# A nanobody against an acyl carrier protein

A lysine on a loop near the target's N terminus marked this binding site, offering a positive charge beside a helical glutamate and a patch of aliphatic side chains. The target was an acyl carrier protein from Verrucomicrobiaceae, and the binder was a 125-residue nanobody.

Target sequence: MKVEARLKKIIVDQLGVTADKVVLTADLFKDLGADSLDAVELVMACEEEFNLSIRDEDAAKIRTVGDTLKTLIELGAR

Starting nanobody: QVQLVESGGGSVQAGGSLRLSCAASGNTDEISIMGWFRQGPGKEREGVASILDVFGATYYTDSVKGRFTISQDNAKNTIYLQMNSLKPEDTAMYFCAGGDLSGWELDDFEAFVYWGRGTQVTVSS

All structures and binding effects described here, however believable, were computed rather than measured. Residues are numbered sequentially along each chain, not by an antibody scheme.

At the start, the binder's CDR1 hydrogen-bonded to the target's lysine, K2, through a backbone contact at I31, and to its glutamate, E4, through S32. In CDR2, D53 formed a salt bridge with target K2, V54 rested on target E4 and A5, and F55 lay among target E4, V23, L24, V65 and L69. In CDR3, L101 met target E4 and I73, while W104 covered target L24 and L69.

## The loops around target K2

Following I31T in CDR1, the nanobody was predicted to bind more weakly. I31 had made a backbone hydrogen bond with target K2, whereas the mutant could not be placed reliably on the target. Threonine keeps isoleucine's branching but is smaller and polar, so the original side chain may have helped support the loop. The starting design remained the current lead.

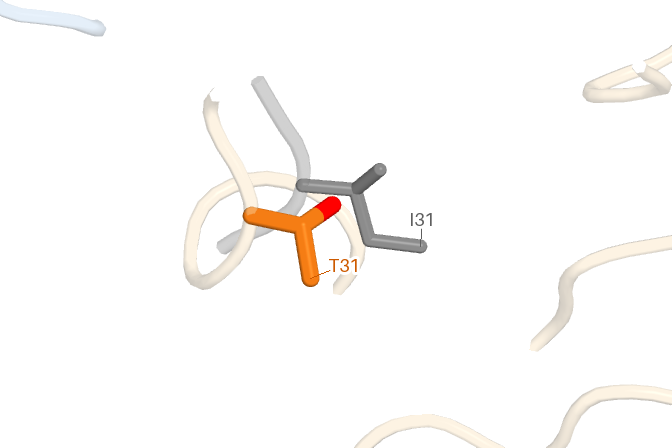
The I31T swap, with the old side chain in gray and the new in orange; target residues, blue in close-ups, are too distant to appear here. Dashes in these pictures mark polar contacts in a single prediction; the text goes by what most predictions agree on, which may be fewer bonds.

The mutant with D29E in CDR1 and D53E in CDR2 looked like a better binder than the current lead in the predictions. Position 29 still only grazed target K2, and E53 preserved the salt bridge to it, while binder L101 gained contact with target L69. Glutamate carries the same charge one methylene farther out, which perhaps let the binder settle differently, though neither swap was tested alone. Both were carried forward.

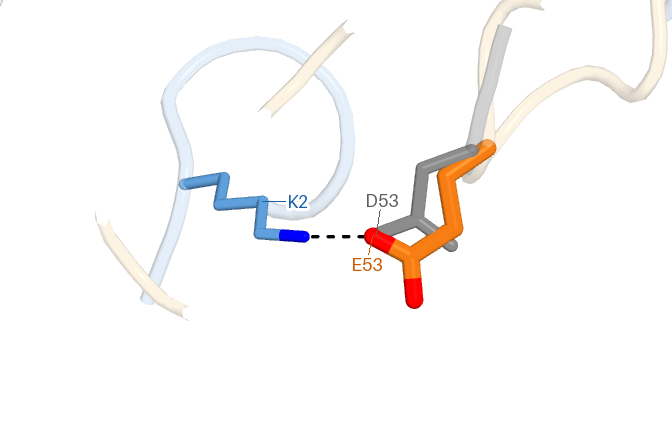
The D53E swap beside target K2.

## CDR3 and the helical face

Introducing I31V, L52Q and L101V sharply decreased the predicted affinity. Previously, I31 had bonded to target K2, L52 in CDR2 had brushed target L24, and L101 had lain against target E4, L69 and I73. No dependable complex emerged afterward. Valine may have been too short at 101, or glutamine too polar beside a leucine, and the swaps were dropped.

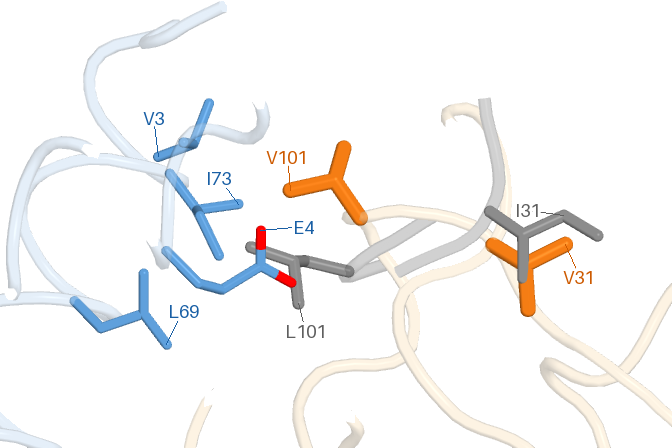
The L101V and I31V swaps, with target V3, E4, L69 and I73.

The outcome of G56D in CDR2, together with L101I and W104F, was a predicted gain in binding. Position 56 had no lasting target contact as either residue, and I101 kept leucine's partners, target E4, L69 and I73. W104 had by then been lying against target L69, K70 and I73, whereas the smaller F104 only skimmed target L24. Binder L52 gained contact with target E4. Isoleucine's branching may have suited the helical surface, but the contacts did not clearly explain the gain. All three swaps entered the current lead.

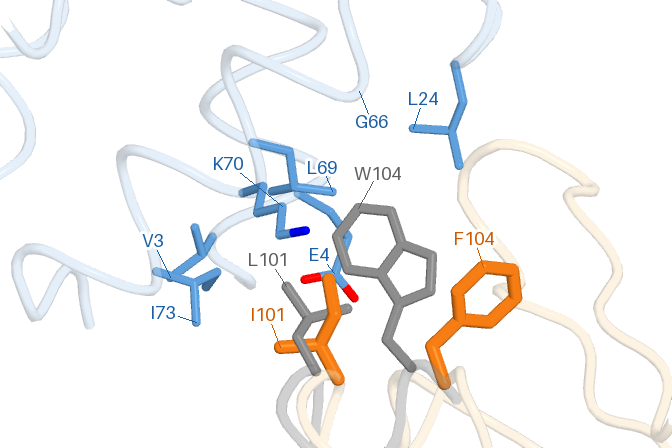
The L101I and W104F swaps, with target residues including E4, L24, L69, K70 and I73.

Following I31L, E53R and F104L, the nanobody was expected to bind far more weakly. The hydrogen bond and salt bridge to target K2 disappeared, as did the light touch of position 104 on target L24, and binder I101 lost target E4. Arginine put a positive charge where an acid had paired with lysine, making repulsion a plausible contributor. None of these swaps was kept.

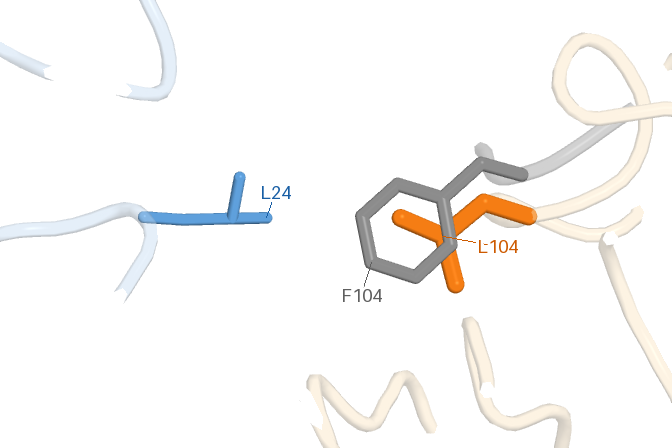
The F104L swap near target L24.

## The side chains surrounding target E4

The E29D, F55P and I101V mutant was modelled as a much worse binder than the current lead. E29 had been marginal at target K2, but F55 had nestled among target E4, K8, V22, V23, L24 and V65, and I101 had spanned target E4, L69 and I73. The mutant had no trustworthy binding geometry. Proline removes the aromatic ring and constrains the backbone, while valine shortens position 101, so lost nonpolar packing was a likely cause.

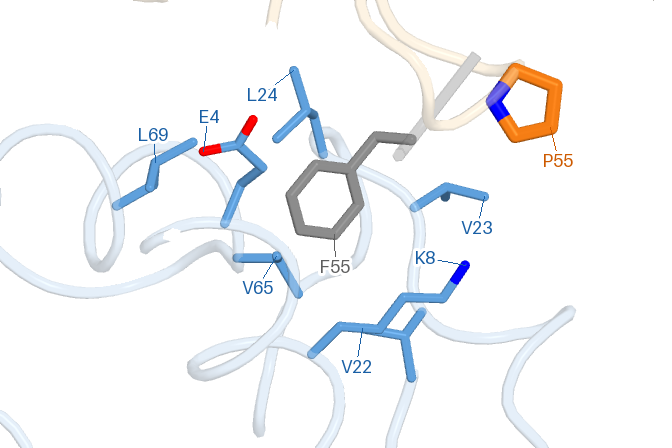
The F55P swap, overlaid on the earlier design's pose, with target E4, K8, V22, V23, L24, V65 and L69.

Introducing I31T and L52I greatly lowered the computed affinity. T31 retained the backbone hydrogen bond to target K2 this time. However, where L52 had sat against target E4 and L24, I52 scarcely reached them, and binder I101 lost target E4. Moving the branch closer to the backbone at 52 may have disturbed the packing, although I31T had already been unfavorable alone.

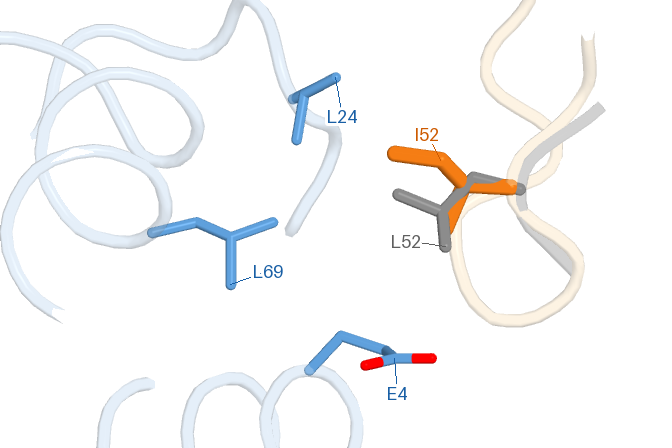
The L52I swap, with target E4, L24 and L69.

The outcome of I31L and S32A was a large loss of predicted binding. The original residues had hydrogen-bonded to target K2 and E4, respectively, and the mutant's placement was uncertain. Alanine lacks the hydroxyl with which serine can donate a hydrogen bond to a carboxylate. That offered a reasonable explanation, but it could not be separated from the change at 31.

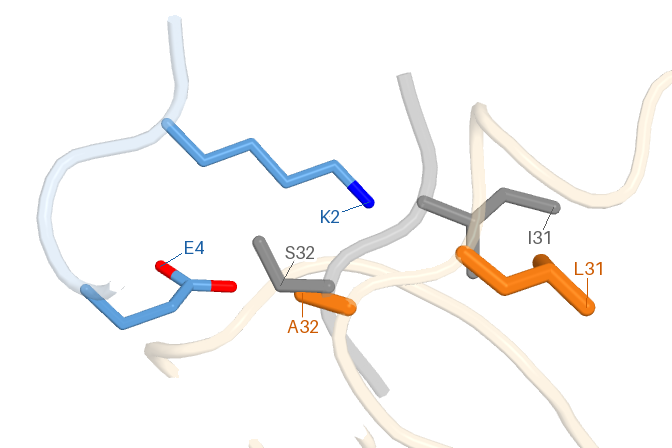
The S32A and I31L swaps, with target K2 and E4.

Following the reversions E29D, E53D and I101L, the nanobody was predicted to bind much more weakly. D29 still brushed target K2, and D53 still formed the salt bridge. L101 touched target E4 and I73 but lacked isoleucine's contact with target L69. Such modest differences hardly accounted for so large a drop, which suggested that side-chain length and shape mattered even with charge conserved. The current lead kept E29, E53 and I101.

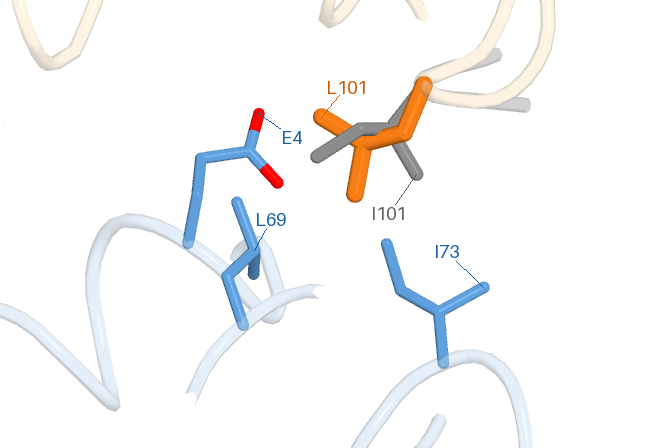
The I101L swap against target E4, L69 and I73.

## CDR2 between target K8 and L24

The V54F mutant looked like a far poorer binder than the current lead in the modelling. V54 had fitted against target E4, A5 and K8, with a backbone hydrogen bond to K8, and no reliable arrangement was found with phenylalanine. Since this swap came alone, it suggested that the close approach to the helix left room for a small branched side chain but not a ring.

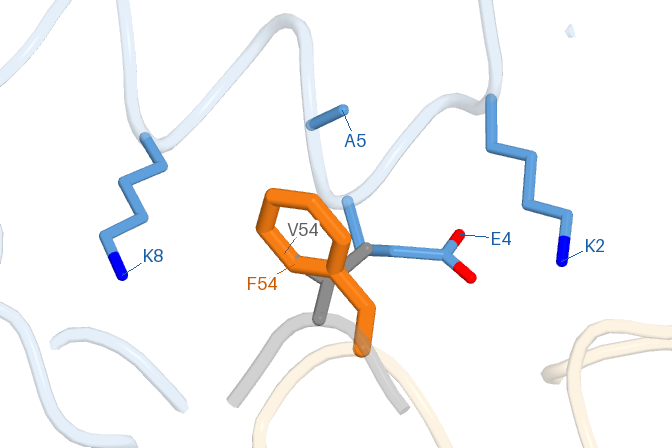
The V54F swap, with target K2, E4, A5 and K8.

Introducing V54F together with I101E and F104W cut the expected affinity steeply. The contacts of V54 along the target's first helix, of I101 with target E4, L69 and I73, and the faint one of F104 with target L24 gave way to an unresolved complex. V54F alone could have sufficed. Glutamate at 101 would also bring a negative charge near target E4 and nonpolar side chains, while the effect of tryptophan could not be judged.

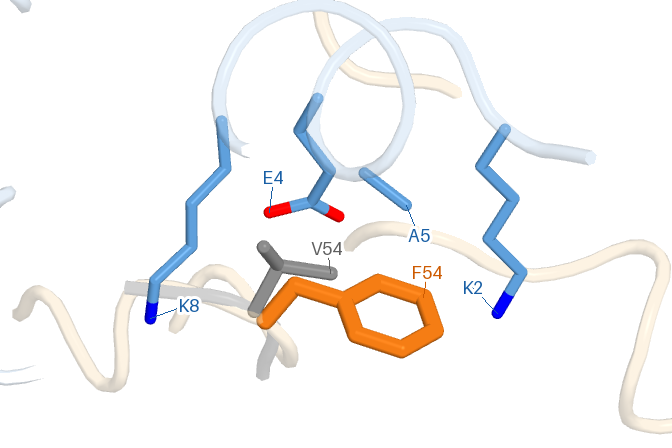
The V54F swap in this combined mutant, with target K2, E4, A5 and K8.

The outcome of F55W was a major loss of computed binding. Phenylalanine had occupied the surface formed by target E4, K8, V22, V23, L24 and V65, but the tryptophan mutant could not be positioned with any certainty. An aromatic ring was apparently not enough, and the larger indole probably exceeded the available space.

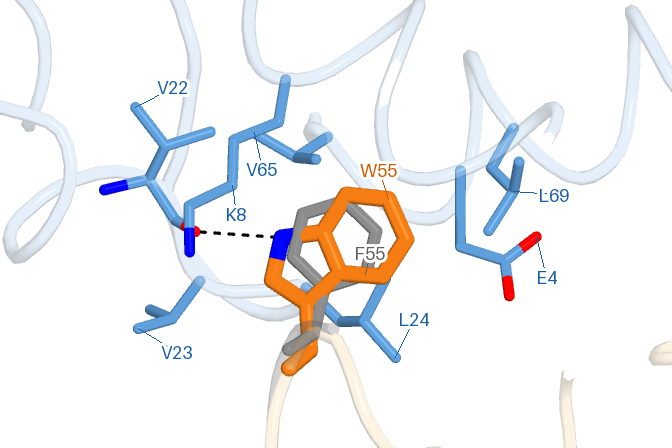
The F55W swap amid target E4, K8, V22, V23, L24, V65 and L69.

Following E29Q and L52I, the modelled binding was far weaker. Q29 grazed target K2 as glutamate had. I52 gave up leucine's contact with target E4 and only skimmed target L24, and binder I101 again lost target E4. The similar loosening in both L52I mutants pointed toward a shape problem at 52, although removing a negative charge near target K2 might also have contributed.

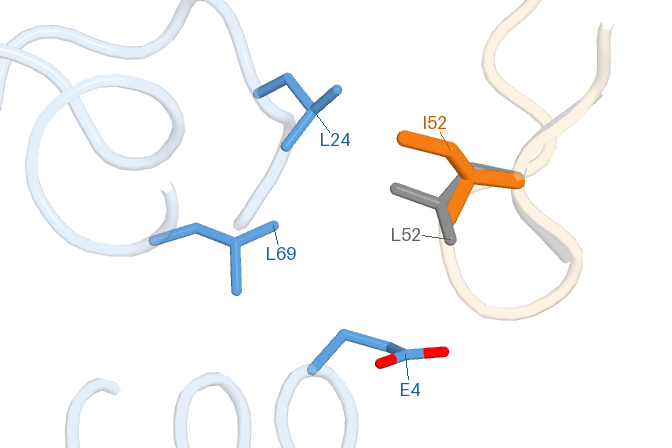
The L52I swap beside target E4, L24 and L69.

The A57F mutant was predicted to be a much worse binder than the current lead. Alanine had rested against target L24, whereas phenylalanine yielded no convincing complex. Although a leucine is normally a good neighbor for an aromatic ring, this spot seemed to have room for little more than a methyl group.

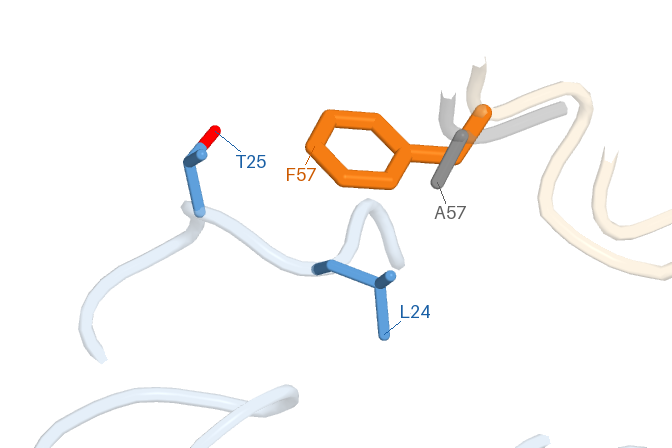
The A57F swap, with target L24 and T25.

## The K2 edge and the base of CDR3

Introducing I31W and E53Y decreased the predicted affinity. W31 made only glancing contact with target K2 in place of the backbone hydrogen bond, and Y53 lost the salt bridge without finding another stable partner. Bulky neutral rings appeared to be poor substitutes for polar pairing with lysine, and the current lead was unchanged.

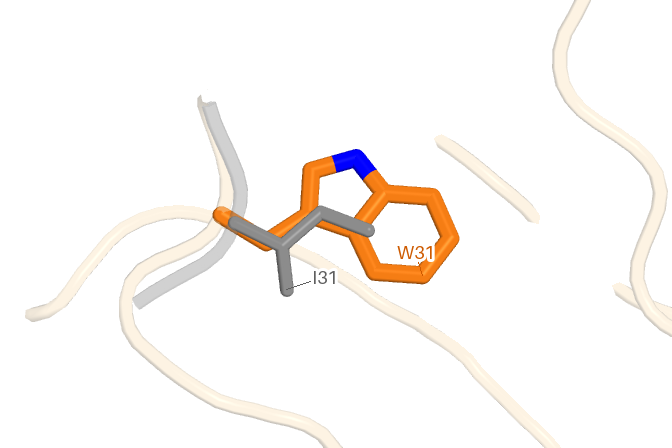
The I31W swap, with no target residue near enough to be drawn.

The outcome of G99T in CDR3 was a large gain in predicted binding. Neither glycine nor threonine made persistent contact with the target. Elsewhere, however, binder F104 now settled against target L69, K70 and I73, while binder L52 lost target E4. Threonine restricts the backbone more than glycine does, so it may have held CDR3 in a shape that presented F104 to the helix. This swap was kept.

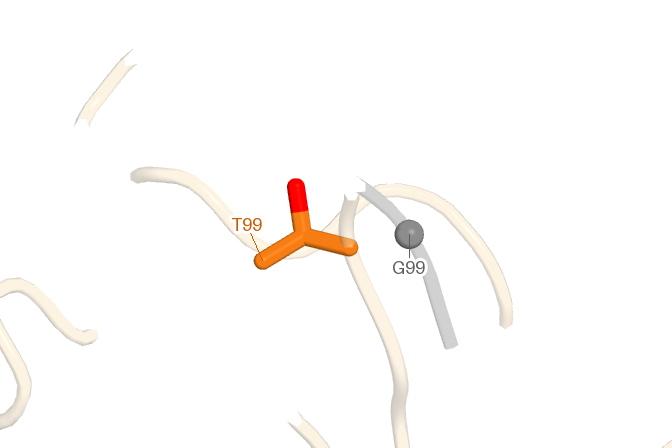
The G99T swap, with no target residue within drawing range.

## The interface as a whole

The best design overall carried D29E, D53E, G56D, G99T, L101I and W104F. It was predicted to bind far better than the starting nanobody, and its interface was modelled with confidence.

Final nanobody: QVQLVESGGGSVQAGGSLRLSCAASGNTEEISIMGWFRQGPGKEREGVASILEVFDATYYTDSVKGRFTISQDNAKNTIYLQMNSLKPEDTAMYFCAGTDISGFELDDFEAFVYWGRGTQVTVSS

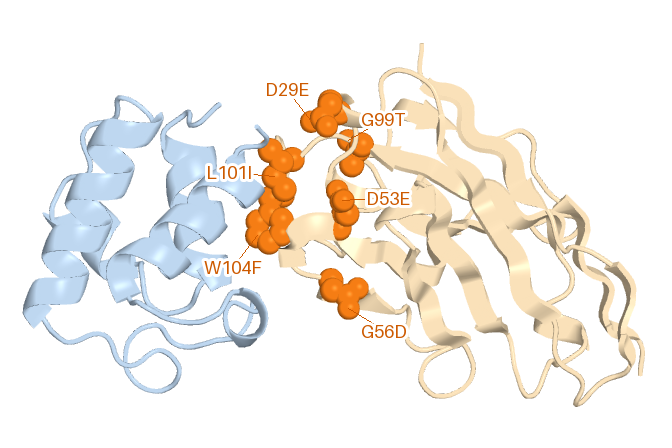
The final complex, with the target in pale blue, the binder in pale orange and side chains that differ from the start as orange spheres.

At the polar edge, the predictions favored an acid at binder position 53 to pair with target K2, preferably glutamate, though that preference was only tested alongside E29. They also favored retaining I31, with its backbone bond to target K2, and S32, with its hydrogen bond to target E4.

In CDR2, they favored closely sized nonpolar side chains: V54 against target E4, A5 and K8, F55 among target E4, K8, V22, L24 and V65, and L52 and A57 on target L24. In CDR3, the preferred arrangement put I101 on target E4 and I73 and F104 across target L24, L69, K70 and I73. Binder E105 formed a salt bridge with target K70, and T99 apparently supported the loop indirectly.

The clearest things to avoid were extra bulk at binder positions 54, 55 and 57 and threonine at 31, each unfavorable alone. On the less direct evidence of combined swaps, the predictions also disfavored losing the acid at 53 or the hydroxyl at 32, replacing leucine at 52, and putting a shorter or charged side chain at 101.